A minibinder against archaeal ribosomal protein L23

The starting design is a helical minibinder of 92 residues, with no well-defined position on its target, the archaeal 50S ribosomal protein L23. All structures and binding outcomes here are computed predictions, not laboratory measurements.

Target sequence: MVSNKKYKGSKHVLSMKSLIPSHREKRRYLLLKGKDLKKNFTNAIKEFVGILGLSEASPMWVKENIVSVNRKSLDKVKASLAIYSEKIELIKVSGTLKSLN

Starting design: DELSEDEELADYMLVLKIVLPMLKELKNSDNPDELYTVLRIAEKLLKKFKAFISDPNFEKWKKLKDSEEFKEFLKFYKEVKERLEEVEKKQQ

Predicted starting complex, target first:
Amino acid sequence: MVSNKKYKGSKHVLSMKSLIPSHREKRRYLLLKGKDLKKNFTNAIKEFVGILGLSEASPMWVKENIVSVNRKSLDKVKASLAIYSEKIELIKVSGTLKSLN
Amino acid sequence: DELSEDEELADYMLVLKIVLPMLKELKNSDNPDELYTVLRIAEKLLKKFKAFISDPNFEKWKKLKDSEEFKEFLKFYKEVKERLEEVEKKQQ
């Protein structure tokens, strides 16, 4: 209840409109190709930006080859994949899952 | 072929843009694990750039070699490396 800092109580939004929901729509979906994607993707990010950076990216796997990350972390994620020792190919990035198909 | 090299350059420029602030931030760190981590990444990046820079006919790598970002990278990489030596020695 308190407040919020993160606009959680949906019912209490009536009193101030809880501000624009766009504060919470911050994902980018990544279509990947590579070996052991869940393991290697996670390791690549941890190696480059550490556990804190991984937490900020908040990866959430939708399928074996599709993961979502925080939009603000996208550049760090892309750099992590580029310098990692195992090849992880980034095929497509989209703000919506349906654009990936 | 130049298009392939351009895509690879873009990837490593992105790495540089992320690594350079890390080097600047950590040059005064007392934490050897942080210093080690960023130096390992910086050394991987430096090896890639050296391979590209050694091609004197590739104009795009010449722009990278002469860029302020690359000059700062070399400067701060050296400073962080020296800082790690300092931190490791202060234990005695």
């Amino acid at each position: 209840m308190v407040s919020n800092k993160k606009y959680k109580g949906s019912k209490h939004v009536l009193s101030m409109k809880s501000l624009i929901p766009s504060h919470r729509e911050k994902r980018r979906y990544l279509l990947l190709k590579g070996k052991d994607l869940k393991k290697n993707f996670t390791n690549a990010i941890k190696e480059f930006v550490g556990i804190l950076g991984l937490s900020e990216a908040s990866p959430m796997w939708v399928k074996e080859n599709i993961v979502s990350v925080n939009r603000k972390s996208l550049d760090k994620v892309k750099a992590s994949l580029a310098i990692y020792s195992e090849k992880i190919e980034l095929i497509k990035v989209s703000g919506t899952l349906k654009s990936l198909n | 072929d130049e298009l392939s090299e351009d895509e690879e350059l873009a990837d490593y420029m992105l790495v540089l843009k992320i690594v350079l602030p890390m080097l600047k931030e950590l040059k005064n760190s007392d934490n050897p694990d942080e210093l080690y981590t960023v130096l390992r990444i910086a050394e991987k990046l430096l090896k890639k750039f050296k391979a590209f820079i050694s091609d004197p006919n590739f104009e795009k790598w010449k722009k990278l070699k002469d860029s302020e970002e690359f000059k700062e990278f070399l400067k701060f990489y050296k400073e962080v490396k020296e800082r790690l030596e300092e931190v490791e020695k202060k234990q005695q």

Each variant mutates the binder and is compared with the baseline, the best design up to that point. The first changes isoleucine 18 to phenylalanine in helix 1, where no partners can yet be assigned. Predicted binding is stronger, and the variant becomes the baseline. Phe18 rests against the target's Phe48, Asp75, Lys76 and Ala79. Its broad ring may help settle a binder that lacks other anchors.

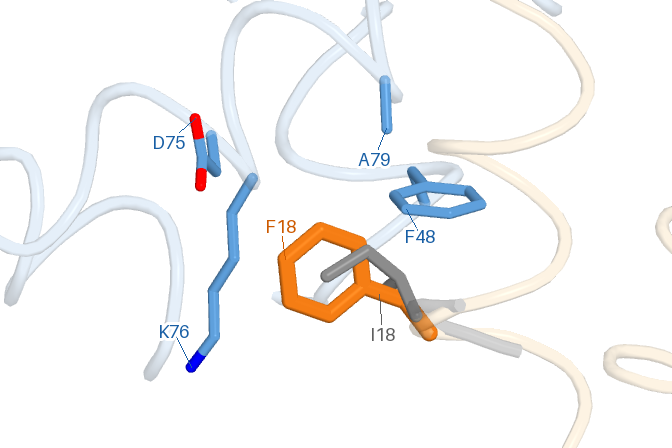
Isoleucine 18 (gray) to phenylalanine (orange), with target Phe48, Asp75, Lys76 and Ala79 in blue. Here and below, any dashes link polar atoms that lie close in one sampled model; the discussion ignores those that don't recur across predictions.

Threonine 37 to arginine in helix 2 comes with lysine 63 to aspartate in helix 3. Neither original residue has a steady target contact. The predicted gain is large, and both mutations are kept. Arg37 hydrogen bonds to the target backbone at Glu47 and Phe48, while Asp63 stays unengaged. Arginine's reach and hydrogen bond donors suit backbone carbonyls, a plausible explanation, although neither mutation is made alone.

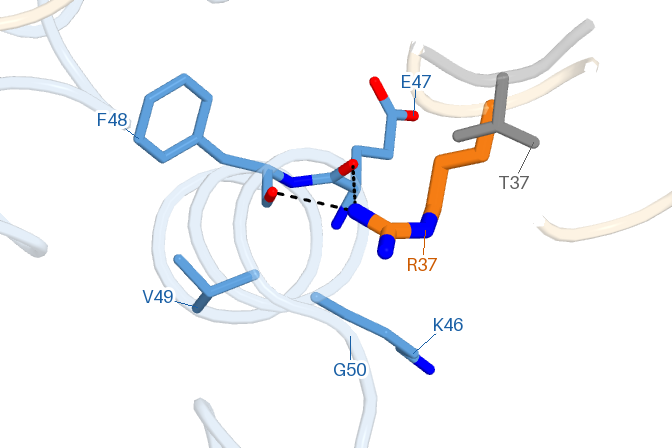
Threonine 37 to arginine, beside target Lys46 through Gly50.

Phenylalanine 52 to glutamine alters a helix 2 residue outside the interface. Predicted binding is essentially unchanged, and the baseline stands. Gln52 finds no target partner either, which probably explains the indifference.

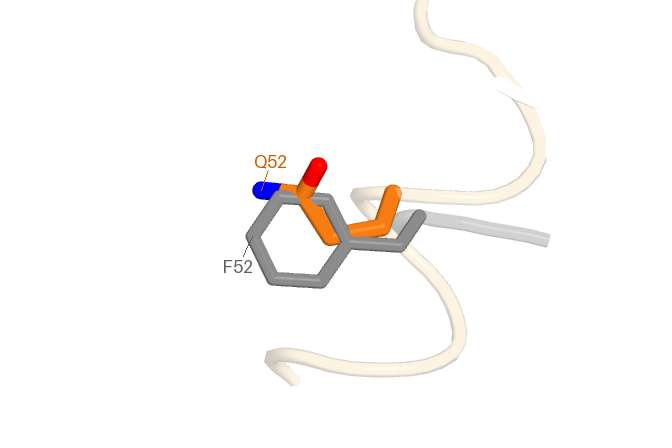
Phenylalanine 52 to glutamine, with no target residue nearby.

Lysine 27 to valine in helix 1 is paired with isoleucine 41 to methionine in helix 2. Lys27 has no lasting target contact, whereas Ile41 lies against the target's Phe48. The pair is computed to be strongly unfavorable and is dropped. The binder can no longer be placed reliably. Valine's low helix propensity could contribute, but the two effects cannot be separated.

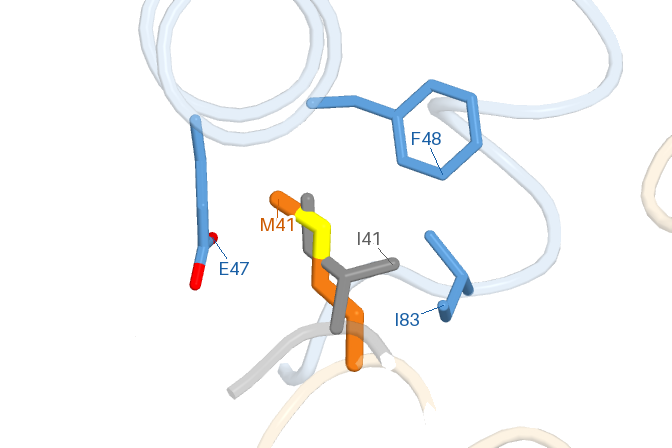
Isoleucine 41 to methionine, near target Glu47, Phe48 and Ile83.

Leucine 14 to tryptophan enlarges a helix 1 side chain seated on the target's Asp75, Lys78 and Ala79. The variant is predicted to bind far worse, so leucine stays. No dependable arrangement emerges, suggesting that the indole is too bulky to lie against this target helix.

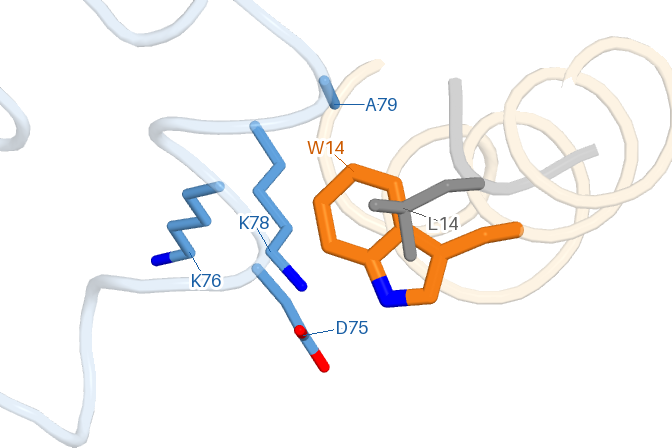
Leucine 14 to tryptophan, overlaid on the baseline pose, with target Asp75, Lys76, Lys78 and Ala79.

Another variant combines tyrosine 12 to phenylalanine in helix 1, phenylalanine 18 to arginine, arginine 37 to methionine and isoleucine 41 to leucine. On the target, Ile83 meets Tyr12, Phe48 meets both Phe18 and Ile41, and the backbone holds Arg37. A large predicted loss follows, and none is retained. The binder's position becomes uncertain. Removing the hydrogen bond donors at 37 and putting a charge beside the target's Phe48 are both possible causes.

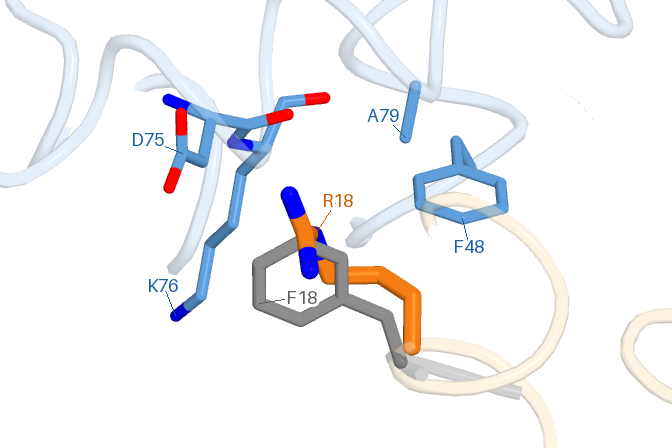
Phenylalanine 18 to arginine, overlaid on the baseline pose, with target Phe48, Asp75, Lys76 and Ala79.

Arginine 37 to tyrosine changes only the residue bonded to the target backbone at Glu47 and Phe48. Predicted binding is much weaker, and arginine remains. The complex has no settled geometry, probably because a rigid phenol cannot reproduce the bonds of a flexible, charged side chain with several donors.

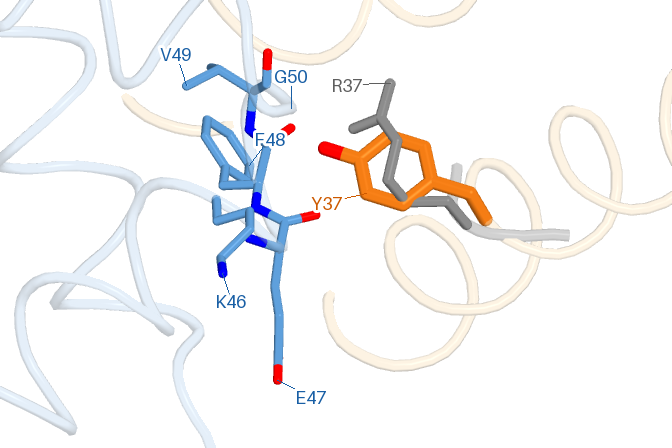
Arginine 37 to tyrosine, overlaid on the baseline pose, with target Lys46 through Gly50.

Leucine 14 to glutamate and phenylalanine 18 to methionine join lysine 44 to arginine and leucine 45 to methionine. The first two original residues share the target's Asp75 and Ala79; from helix 2, Lys44 leans on its Ile83 and Leu45 grazes it. The combination greatly underperforms in silico and is set aside. The binder shifts, Glu14 disengages, and Met18 meets the target's Lys78 and Ala79. Arg44 forms a salt bridge to the target's Glu47 and a hydrogen bond to its Ile83 backbone, but binder Asp11, Tyr12 and Val15 lose packing. The new polar links apparently cannot offset the disturbance along helix 1.

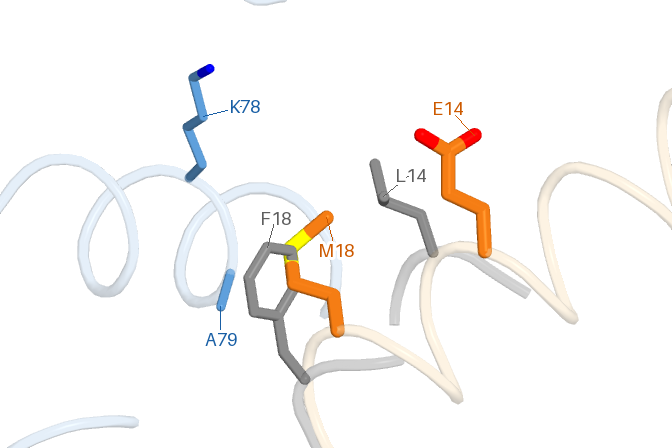
Phenylalanine 18 to methionine and leucine 14 to glutamate, binders superimposed, with target Lys78 and Ala79.

Aspartate 11 to glycine in helix 1 accompanies leucine 14 to isoleucine, phenylalanine 18 to histidine and lysine 44 to leucine. Asp11 touches the target's Ala82, and the others cover its Phe48 and the helix face from Asp75 to Ile83. This set is computed to be highly unfavorable, leaving the baseline in place. No clear docking remains. Glycine may loosen the helix while the other mutations reshape the packing surface.

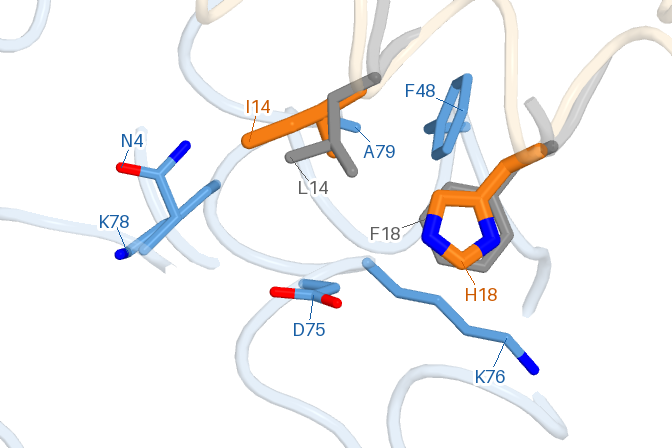
Phenylalanine 18 to histidine and leucine 14 to isoleucine, near target Phe48, Asp75, Lys76, Lys78 and Ala79.

Leucine 45 to valine shortens a residue that only brushes the target's Ile83. The predicted loss is large, so leucine is retained. Val45 keeps that faint contact, while binder Tyr12 loses its packing on the same residue and Lys44 gains a salt bridge to the target's Glu47. These changes hardly explain the size of the effect; Leu45 may support the binder's own helical bundle.

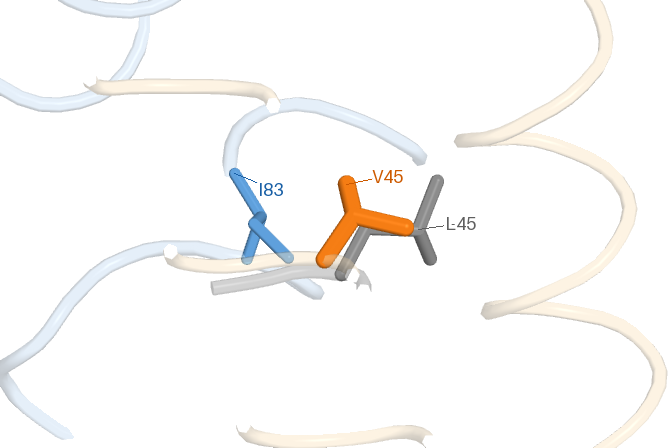
Leucine 45 to valine, beside target Ile83.

Tyrosine 12 to tryptophan and lysine 44 to methionine replace two residues resting on the target's Ile83. Predicted binding is far weaker, and neither is adopted. The binder has no reliable placement. A larger ring might crowd the site, or the lysine's charge might matter.

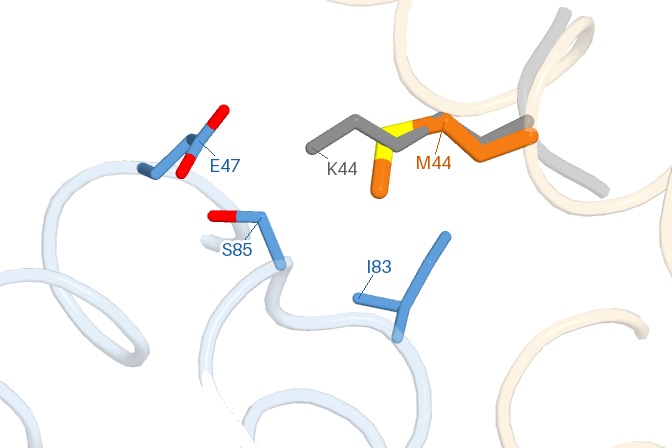
Lysine 44 to methionine, with target Glu47, Ile83 and Ser85.

Leucine 14 to phenylalanine revisits the contact with the target's Asp75, Lys78 and Ala79. It underperforms in silico by a wide margin and is discarded. As with tryptophan, a defined complex is lost, suggesting that this site accommodates leucine more readily than an aromatic ring.

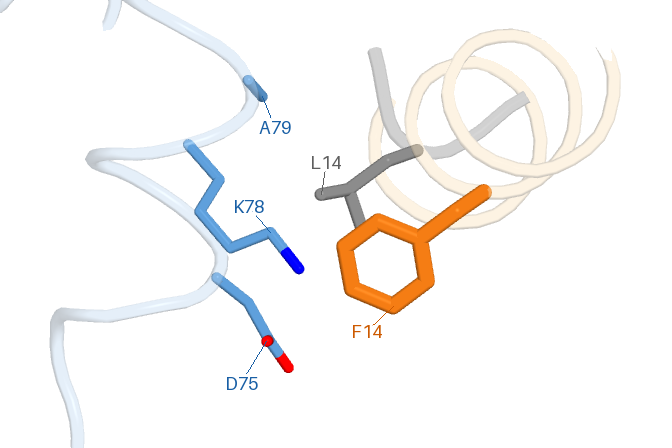
Leucine 14 to phenylalanine, with target Asp75, Lys78 and Ala79.

Phenylalanine 18 to isoleucine restores the starting residue where the ring touches the target's Phe48, Asp75, Lys76 and Ala79. The reversal is computed to be about neutral, and the baseline keeps Phe18. Ile18 reaches only Phe48 and Lys76. At the target's Glu47, binder Arg37 trades a hydrogen bond for packing and Lys44 adds a salt bridge. The ring seems to matter less once Arg37 is present.

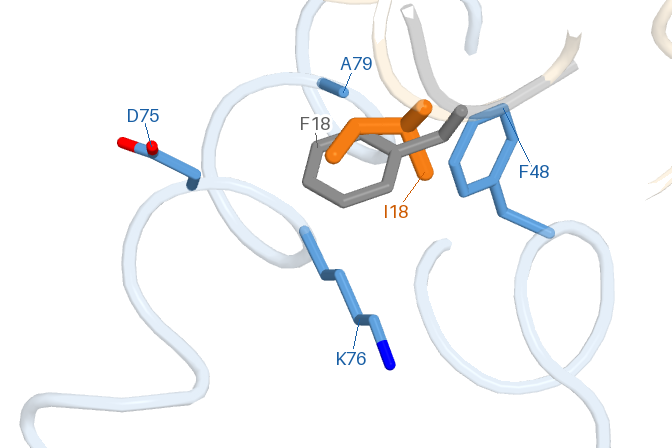
Phenylalanine 18 to isoleucine, with target Phe48, Asp75, Lys76 and Ala79.

Valine 15 to isoleucine is coupled with leucine 45 to arginine. Val15, in helix 1, nestles among the target's Phe48, Ala79 and Ile83, and Leu45 skims the last of these. The variant is predicted to bind much worse and is not kept. Its orientation is unresolved. Crowding at 15 or a charge at hydrophobic position 45 could be responsible.

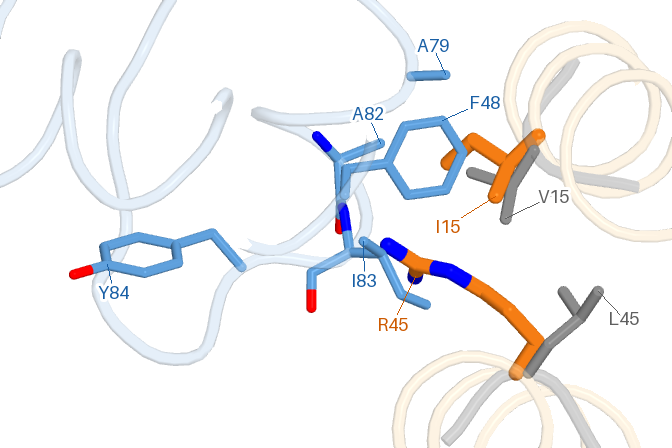
Valine 15 to isoleucine and leucine 45 to arginine, overlaid on the baseline pose, with target Phe48, Ala79 and Ala82 through Tyr84.

Aspartate 11 to valine, phenylalanine 18 to histidine, valine 19 to phenylalanine and arginine 37 to histidine come together. Asp11 meets the target's Ala82, and the other three engage its Phe48. The result is a steep predicted loss, and the baseline holds. No definite interface forms. Histidine probably lacks the reach of Arg37, though any of the four mutations may contribute.

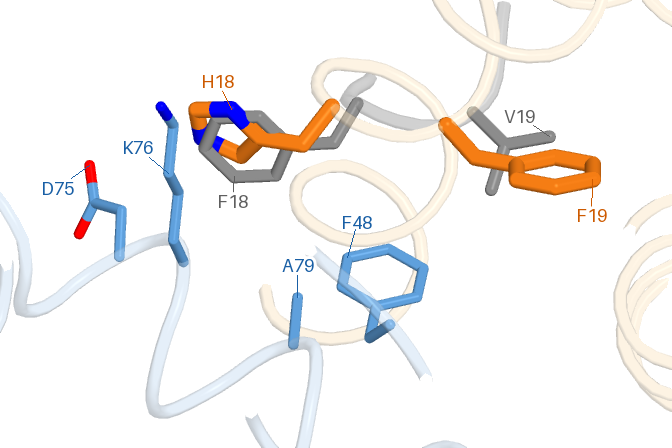
Phenylalanine 18 to histidine and valine 19 to phenylalanine, with target Phe48, Asp75, Lys76 and Ala79.

Aspartate 11 to asparagine, valine 19 to leucine and methionine 22 to glutamine, all in helix 1, join isoleucine 41 to methionine. Again Asp11 meets the target's Ala82 and the others touch its Phe48. This variant outperforms the baseline in silico and replaces it. Leu19 still lies on Phe48, Gln22 hydrogen bonds to that residue's backbone, and Met41 spreads across the target's Glu47, Phe48 and Ile83. Asn11 makes only glancing contacts, and Phe18 leaves the target's Ala79. Binder Tyr12 and Lys44 gain hydrogen bonds to the target backbone at Ala82 and Ile83, respectively. Broader packing and added backbone bonds probably help, but no single mutation can be credited. Met41, earlier paired with Val27, is evidently tolerated here.

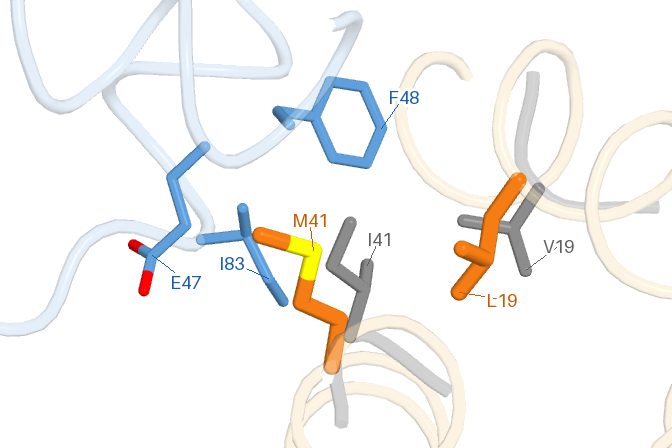
Isoleucine 41 to methionine and valine 19 to leucine, with target Glu47, Phe48 and Ile83.

Glutamate 8 to threonine changes a helix 1 residue with no steady target partner. Predicted binding is weaker, and glutamate stays. Thr8 is also unengaged. Binder Asn11 and Arg37 add packing, but Tyr12 and Lys44 lose their newly gained backbone bonds. The effect is presumably indirect, perhaps through threonine's poorer fit to a helix.

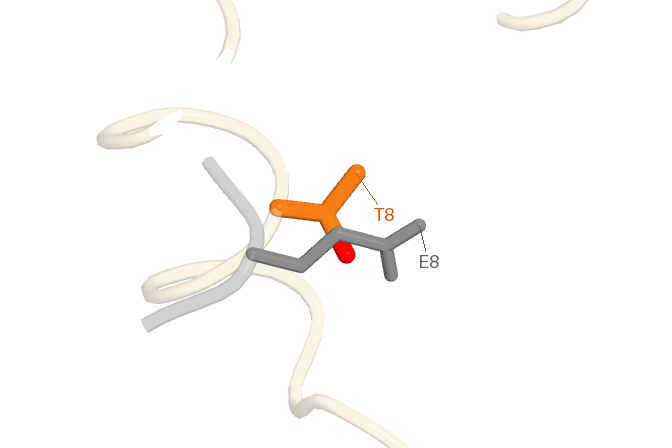
Glutamate 8 to threonine, with no target residue nearby.

The best design overall carries Asn11, Phe18, Leu19, Gln22, Arg37, Met41 and Asp63. It is predicted to bind far better than the starting design, through a confidently modelled interface.

Final design: DELSEDEELANYMLVLKFLLPQLKELKNSDNPDELYRVLRMAEKLLKKFKAFISDPNFEKWKDLKDSEEFKEFLKFYKEVKERLEEVEKKQQ

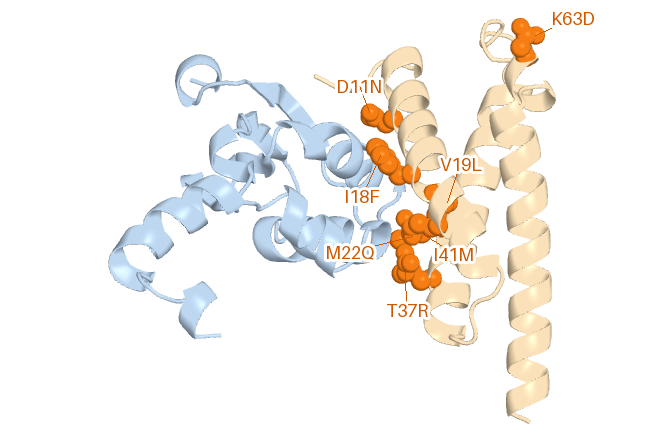
The final complex, with the target pale blue, the binder pale orange and the mutated side chains as orange spheres.

The predictions favor a binder that covers the target's hydrophobic Phe48, Ala79 and Ile83 and their surroundings with two helices. Helix 1 supplies leucine at 14, a small valine at 15, phenylalanine or isoleucine at 18, and leucine or valine at 19; helix 2 adds methionine or isoleucine at 41. Around this patch, they favor hydrogen bond donors that reach the target backbone: Arg37, the most directly supported, together with Tyr12, Gln22 and Lys44. Binder Arg40 adds a salt bridge to the target's Glu47.

They disfavor aromatic rings at binder position 14, replacing Arg37, valine at 45 and threonine at 8, even though the last two positions have little or no target contact. An extra salt bridge at the rim does not appear to compensate for disturbed packing.